User: The target is cytochrome c-553i from Granulibacter bethesdensis.

Target sequence: MPHIKTRLAAVLLSVAFAGGAISAAHADDAPDYKKHVKDGKGDKTIAHGYNFYGDNCLRCHGPDGSGSSYAPNLTNSLKTMSYDTFTQTVINGRKNVSTTSDSVMPAFGEVADVVNNLDSIYMYLKARSDGALGRGRPKRFDD

Starting minibinder: MIEEISVDVLIEKIRKAKDSFIGFYRSDDDDPDDAVRRIVDELGLEVEIERWEEYIIYLLKRPDAIIFGQARIRKGKPYKIRFHVFPRKRPQ

The predicted pose of the binder on its target:
């Protein structure tokens, strides 16, 4: 029975590692603005994102997502921020952020206008971040 | 929670606020600048005003909080003002 011990020790342990593949599934769940933006113009979805950004986010994050002394430039942040991190930050907020002390992101999870339009806000900001939209209110292509 | 409230109620909410809150008031006849002037005068706050094409931003400062107010401009007229209160420092 000596080759029973060879069958083993290595193969099963190698297989157990494979569970790591599960974590890769979420990278593509982000809403994609590309069907909503054409030649620097947006459709109704982008217009919603612009308007709800303006009503809820602009006072801290500035016009066009460009940032202020109190909140970061979101067009830079979204170059590396995942959709999951974006949504978690907006819904749950951040307290005790950084040593600059005055940087607090409030939780919007109970603000219906934000929760119900979060994907449109994300798509507007991501399109800005990628350079697909210019500054100001997006012009419309889908009238 | 977002509520439509009078300026008098908003002043009291701002006076008592220590954490974030979202106050929303309906300005039937009032200019947001006049509403903010009342708030500033009654609470003794310092204010900075930033005007953009579609928005007016009010920064109200307290020792323990920064208060952002915002009004939307539509067709040259400001309307809807919202406030957020952010704590500045935590005791440690």
């Amino acid at each position: 029975m000596p080759h029973i011990k060879t069958r083993l020790a290595a193969v099963l342990l190698s297989v157990a590692f494979a569970g790591g593949a599960i974590s890769a599934a979420h990278a593509d769940d982000a809403p994609d603005y590309k069907k909503h933006v054409k030649d620097g113009k947006g459709d109704k979805t982008i217009a919603h994102g612009y308007n709800f950004y303006g009503d809820n986010c602009l006072r801290c994050h500035g016009p066009d997502g460009s940032g202020s002394s109190y909140a970061p430039n979101l067009t830079n942040s979204l170059k590396t921020m995942s959709y999951d991190t974006f949504t978690q930050t907006v819904i749950n907020g951040r307290k005790n952020v950084s040593t600059t002390s005055d940087s607090v992101m409030p939780a919007f999870g109970e603000v219906a206008d934000v929760v119900n339009n979060l994907d449109s806000i994300y798509m507007y900001l991501k399109a800005r971040s990628d350079g697909a939209l210019g500054r100001g209110r997006p012009k419309r292509f889908d009238d | 929670m977002i509520e439509e409230i009078s300026v008098d109620v908003l002043i009291e909410k701002i006076r008592k606020a220590k954490d974030s809150f979202i106050g929303f008031y309906r300005s039937d006849d009032d200019d947001p600048d006049d509403a903010v002037r009342r708030i500033v005068d009654e609470l003794g706050l310092e204010v900075e005003i930033e005007r953009w094409e579609e928005y007016i931003i009010y920064l109200l400062k307290r020792p323990d909080a920064i208060i952002f107010g915002q009004a939307r401009i539509r067709k040259g007229k400001p309307y809807k003002i919202r406030f957020h209160v952010f704590p500045r420092k935590r005791p440690q």

Advisor: Every structure and binding outcome here is a prediction from a modelled interface, not a measurement.

User: The first design makes the binder swaps Y55->R and R88->E. Y55, on strand 3, rests against target G54 and L58 and hydrogen-bonds to D55; loop residue R88 grazes target D102. Would this be a step backward?

Advisor: No, predicted binding stands still. R55 keeps the packing, forms a salt bridge with target D55 and bonds to the backbone of N51 and G54. The binder shifts and loses contacts elsewhere, perhaps cancelling any gain. The starting design remains the template, the best so far.

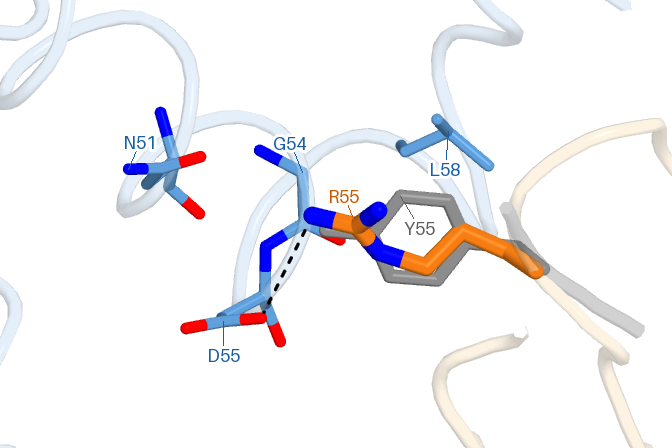
Y55->R beside target N51, G54, D55 and L58, with the old side chain gray, the new one orange and target residues blue. Here and below, any dashes link polar atoms that lie close in one sampled model; the text goes by what most predictions agree on, which may be fewer bonds.

User: Binder R72, on strand 4, pairs with target D55 and bonds to the N51 backbone, but sits near the target's positive R137. Would R72->N be a gain or a loss?

Advisor: Neither, in the model, so the template stays. N72 only brushes target D55. Relief from charge repulsion may offset the lost salt bridge.

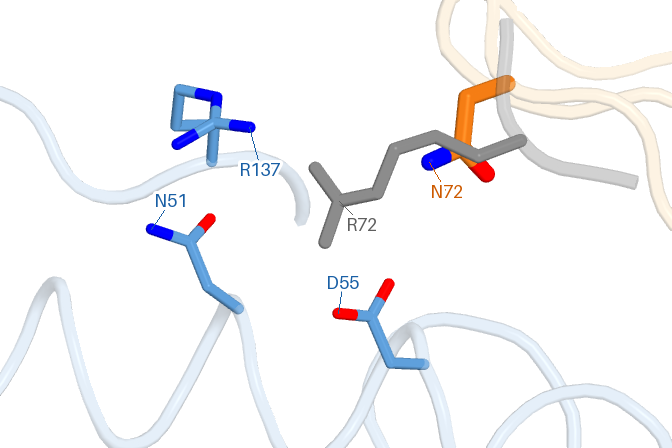
R72->N with target N51, D55 and R137.

User: Binder F68, on strand 4, lies against target R59, C60 and Y70. Would binding be better or worse after F68->V?

Advisor: Worse, by prediction. No reliable pose emerges, but valine is probably too short to span that patch. F68 stays.

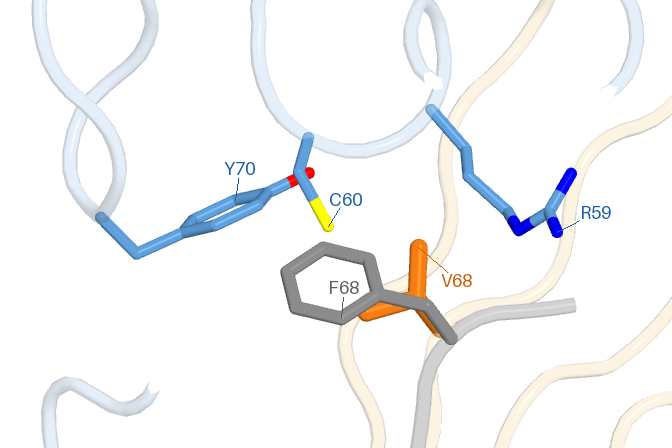
F68->V with target R59, C60 and Y70.

User: In the binder's loops, I22 grazes target V111 and W52 leans on target P63. Would I22->M with W52->D count as affinity maturation?

Advisor: No, the pair erodes predicted affinity and is dropped. The binder cannot be placed with confidence. Losing an aromatic ring against proline could be costly, but neither swap is tested alone.

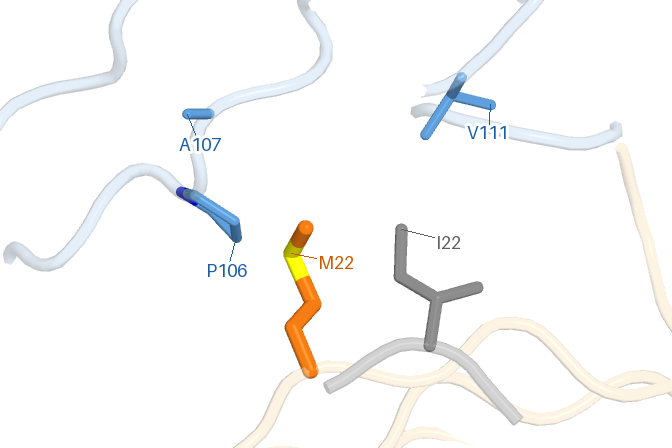
I22->M with target P106, A107 and V111.

User: Now I22->M comes with F86->I, on strand 6, where the phenylalanine covers target C60, V104 and P106. True or false: this costs some binding.

Advisor: False; it gains predicted binding. M22 reaches target P106, while I86 settles against V104. The pair may fit this nonpolar patch better, though the credit cannot be divided. Both enter the template.

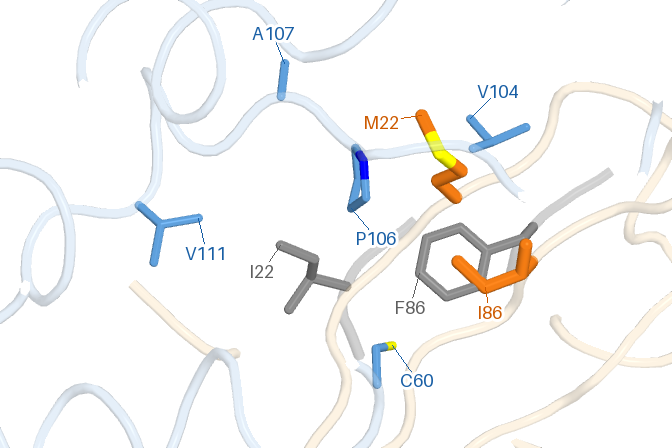
F86->I and I22->M with target C60, V104, P106, A107 and V111.

User: Binder K89, in a loop, has no lasting target contact. Does K89->T make the association less stable?

Advisor: No, modelled stability is about the same. T89 just skims target S101 and V104, probably too lightly to matter. The template keeps K89.

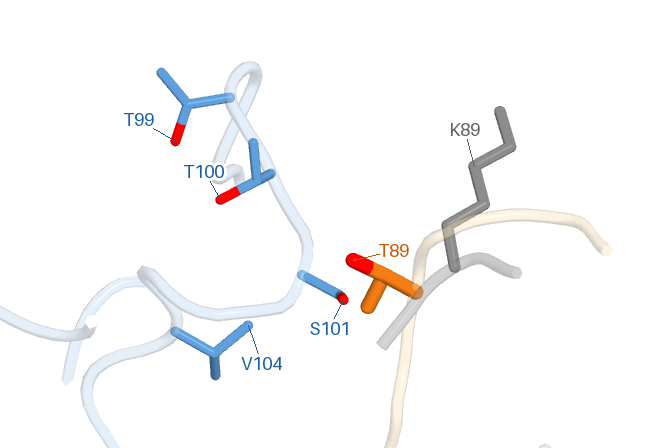
K89->T with target T99, T100, S101 and V104.

User: Would F68->S, replacing the ring against target R59, C60 and Y70, be a step backward?

Advisor: Yes, predicted binding worsens sharply, and the swap is discarded. There is no dependable pose to inspect, but small, polar serine presumably supplies even less packing than valine.

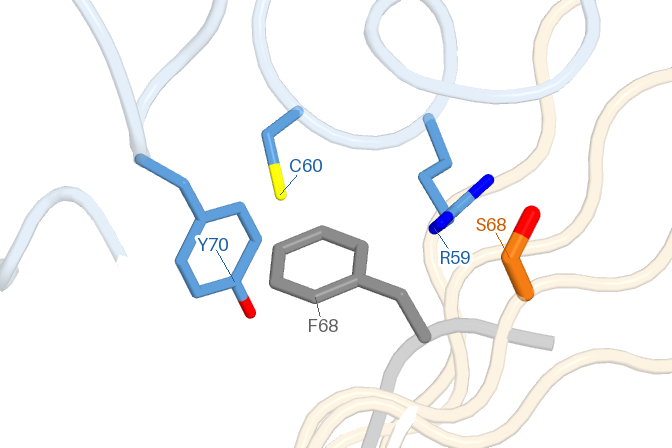
F68->S with target R59, C60 and Y70.

User: Binder M22 now rests on target P106. Would M22->E be a gain or a loss?

Advisor: A predicted loss. E22 finds no steady partner, the binder shifts, and its Q70 loses a bond to the backbone of target R59. A charged group seems ill suited to the proline surface, so M22 stays.

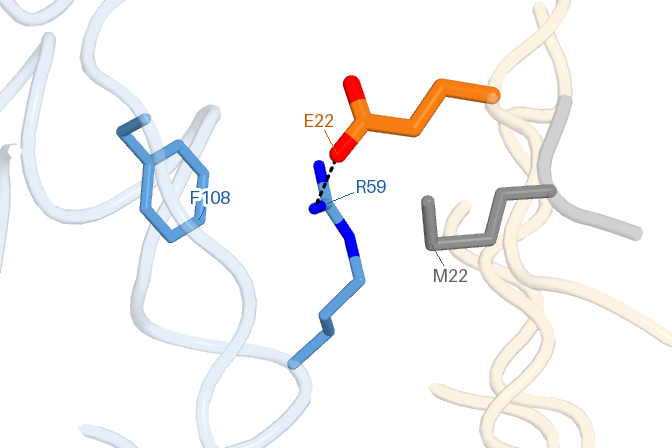
M22->E near target R59 and F108, with the old binder laid onto the new pose.

User: Would binding be better or worse after F68->H, with a different ring at the position facing target R59, C60 and Y70?

Advisor: Worse, the model suggests, so the template holds. The pose is uncertain, but histidine is smaller and more polar, suggesting that aromaticity alone is insufficient.

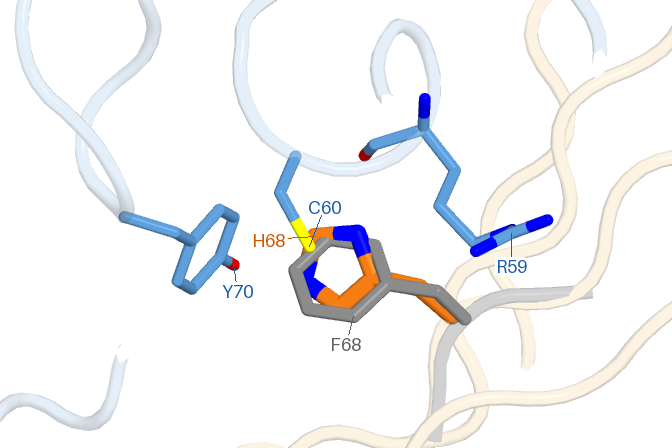
F68->H with target R59, C60 and Y70.

User: The binder's N-terminal M1 lightly touches target E110. Would M1->A be an affinity-maturing change?

Advisor: No, computed affinity stays flat. Alanine makes the same faint contact, so the methionine side chain probably adds little. The template is unchanged.

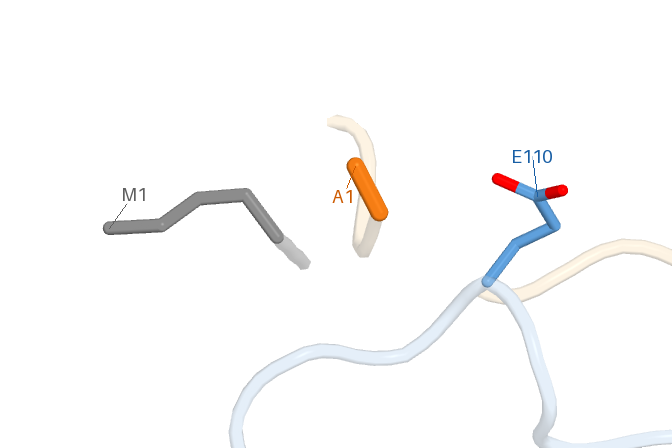
M1->A with target E110.

User: The next design combines F68->S, at the target's R59, C60 and Y70 patch, with R72->H, replacing the arginine paired with target D55 near R137. True or false: binding is lost.

Advisor: True, and the predicted loss is large. No trustworthy pose results, and neither swap is kept. F68->S alone already causes a large drop, so the histidine's effect cannot be read.

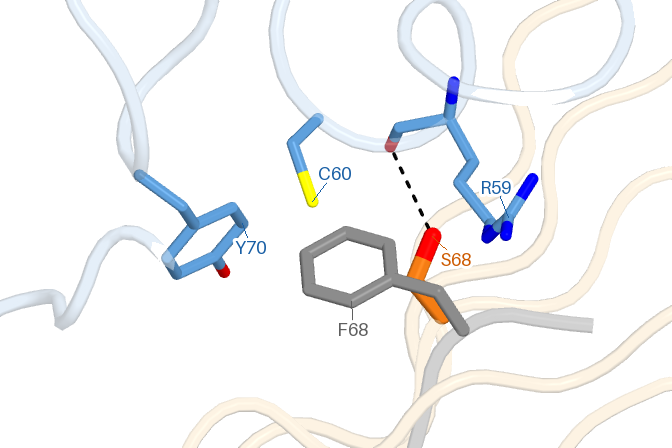
F68->S, from the paired swap, with target R59, C60 and Y70.

User: Binder H84, on strand 6, sits against target R59, P106 and F108. Does H84->N make the association less stable?

Advisor: No, it is predicted to become more stable. N84 trades that packing for a hydrogen bond to target R59. Its compact amide may be better placed to accept a bond from arginine. N84 joins the template.

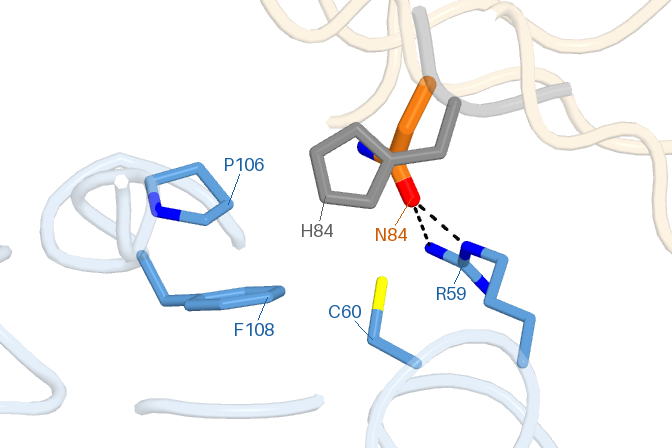
H84->N with target R59, C60, P106 and F108.

User: Would F68->W, enlarging the ring that meets target R59, C60 and Y70, be a step backward?

Advisor: Yes, modelled binding worsens. Tryptophan touches the same residues, so the contacts don't explain it; its bulk may fit awkwardly. F68 remains.

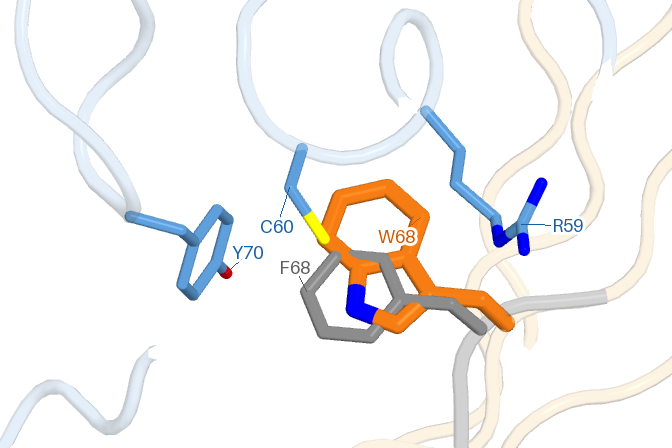
F68->W with target R59, C60 and Y70.

User: Binder K61, on strand 3, grazes target Y70, part of the patch under binder F68. Would K61->L with F68->I be a gain or a loss?

Advisor: A loss, by prediction, and both are dropped. L61 still only grazes target Y70, while I68 holds R59 but gives up C60 and Y70. That lost coverage is the likely cause, though the swaps aren't separated.

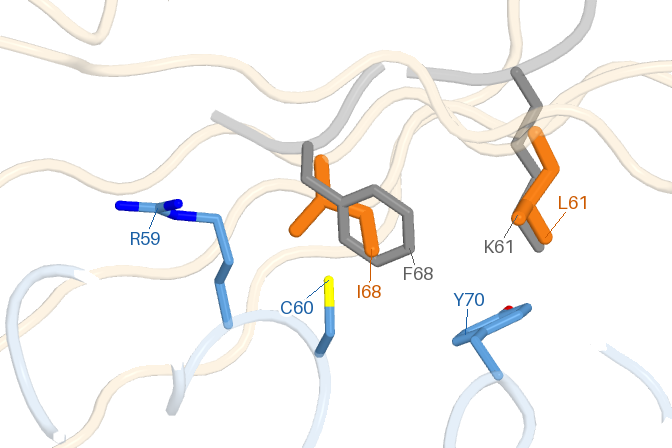
F68->I and K61->L with target R59, C60 and Y70.

User: In this template, M1 shares a backbone hydrogen bond with target E110. Binder loop residue E54 touches and bonds to target Y50 and pairs with R137. Would binding be better or worse after M1->W and E54->W?

Advisor: Worse, according to the model. W1 lies against target E110 and V111, and W54 against R137, but the old polar links vanish, as does binder R82's salt bridge to target D113. The added packing apparently fails to repay them. Neither swap is kept.

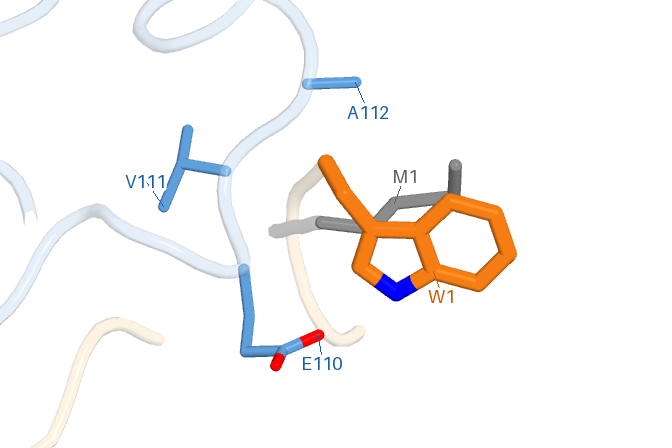
M1->W with target E110, V111 and A112.

User: Binder Q70, on strand 4, bonds to the backbone of target G54 and R59 and leans on R59. Would Q70->S count as affinity maturation?

Advisor: Yes, predicted affinity matures. S70 both touches and hydrogen-bonds to target R59, while binder R72 gains packing and a backbone bond with target N51. The shorter side chain may let the strand settle closer. The template takes S70.

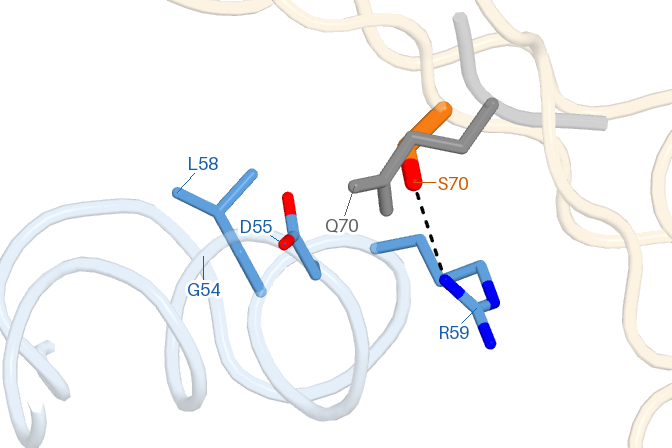
Q70->S with target G54, D55, L58 and R59.

User: Binder loop residue I2 rests on target V111, and binder E54 engages target Y50 and R137. True or false: I2->Y with E54->D costs some binding.

Advisor: False; the design is expected to gain binding. Y2 keeps target V111 and adds hydrogen bonds to N56 and R59. D54 preserves the bond to target Y50 and the R137 salt bridge. Binder R72 loses its hold on target N51 but no longer sits close to R137. New bonds and less repulsion could both help, though neither swap is isolated. Both are carried forward.

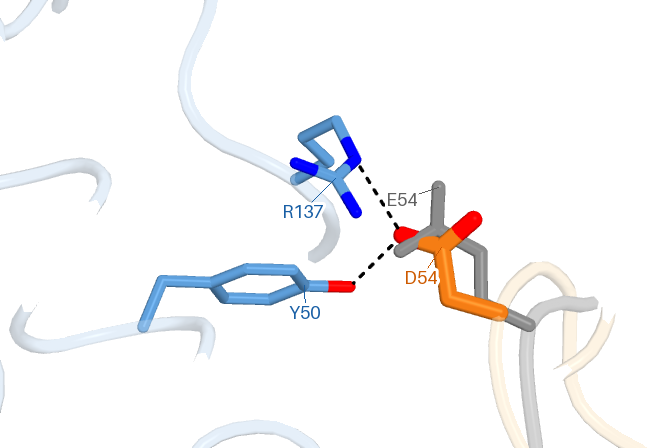
E54->D with target Y50 and R137.

User: Binder N84 touches and bonds to target R59, while binder F68 covers target R59, C60 and Y70. Does F68->D with N84->Q make the association less stable?

Advisor: Yes, far less stable in the model, so the template stands. Q84 keeps the same contacts, but D68 retains only target R59, and binder L59 comes away from target Y70. Replacing the nonpolar ring with a charge is the likelier cause, although glutamine may contribute.

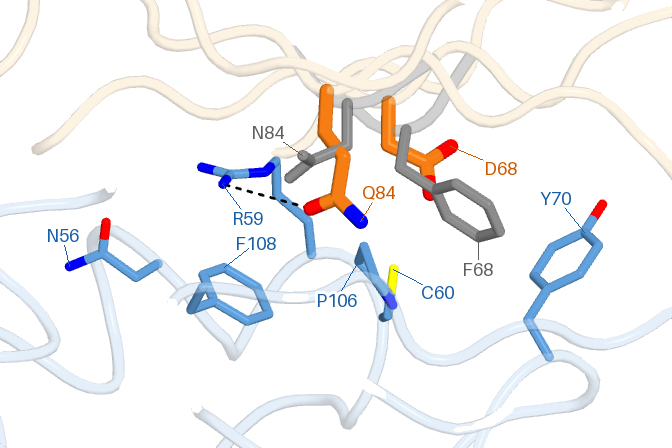
N84->Q and F68->D with target N56, R59, C60, Y70, P106 and F108.

User: Binder F83, on strand 6, scarcely touches target R59. Would F83->H be a step backward?

Advisor: Yes, predicted binding worsens greatly. H83 makes the same faint contact, but the interface rearranges. Despite some new contacts, binder M1 and Y2 lose bonds to target E110 and R59, respectively, and binder F24 leaves target P106. Strand residues alternate sides, so F83 may face inward and support the binder's core. It stays.

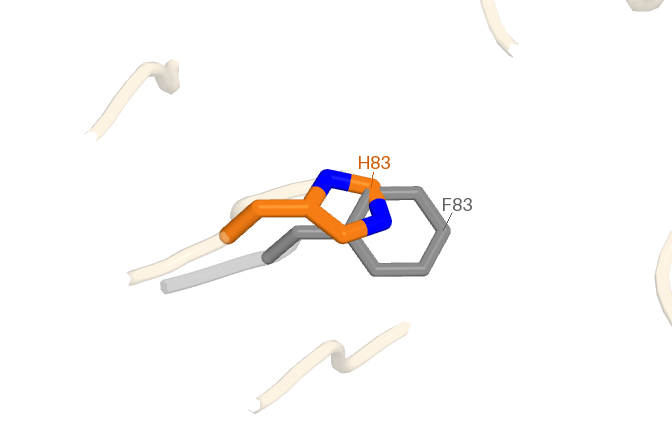
F83->H, with no target residue close enough to be drawn.

User: Which design is best overall?

Advisor: The template carrying I2->Y, I22->M, E54->D, Q70->S, H84->N and F86->I. Its predicted binding is far better than the start's, and its interface is modelled with confidence.

Final sequence: MYEEISVDVLIEKIRKAKDSFMGFYRSDDDDPDDAVRRIVDELGLEVEIERWEDYIIYLLKRPDAIIFGSARIRKGKPYKIRFNVIPRKRPQ

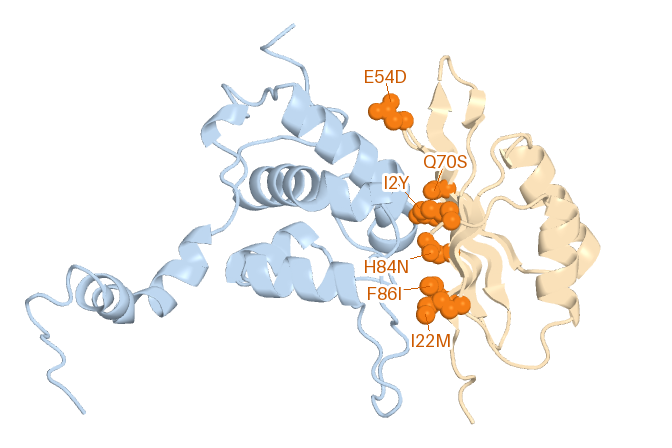
The whole final complex, with the target pale blue, the binder pale orange and side chains that differ from the start as orange spheres.

User: What does this target want from a binder?

Advisor: The predictions favor surrounding target R59 with both packing and hydrogen bonds. Phenylalanine at binder position 68 spans target R59, C60 and Y70, and every design replacing it fares worse, whether with something smaller, larger or more polar. Compact polar residues, serine at 70 and asparagine at 84, bond to that arginine, as does binder Y2.

Around this center, they favor nonpolar cover: binder M22, F24 and I86 over target V104, P106, F108 and V111; binder L59 and I66 on target Y70; and binder W52 on target P63. An acid at binder 54 suits target Y50 and R137, while binder positions 1, 55, 72 and 89 tolerate some change.

They argue against glutamate at 22 and, less certainly because the swaps come in pairs, aspartate at 52 or tryptophans at 1 and 54. They also favor keeping binder F83, which hardly meets the target but may hold the binding surface in shape.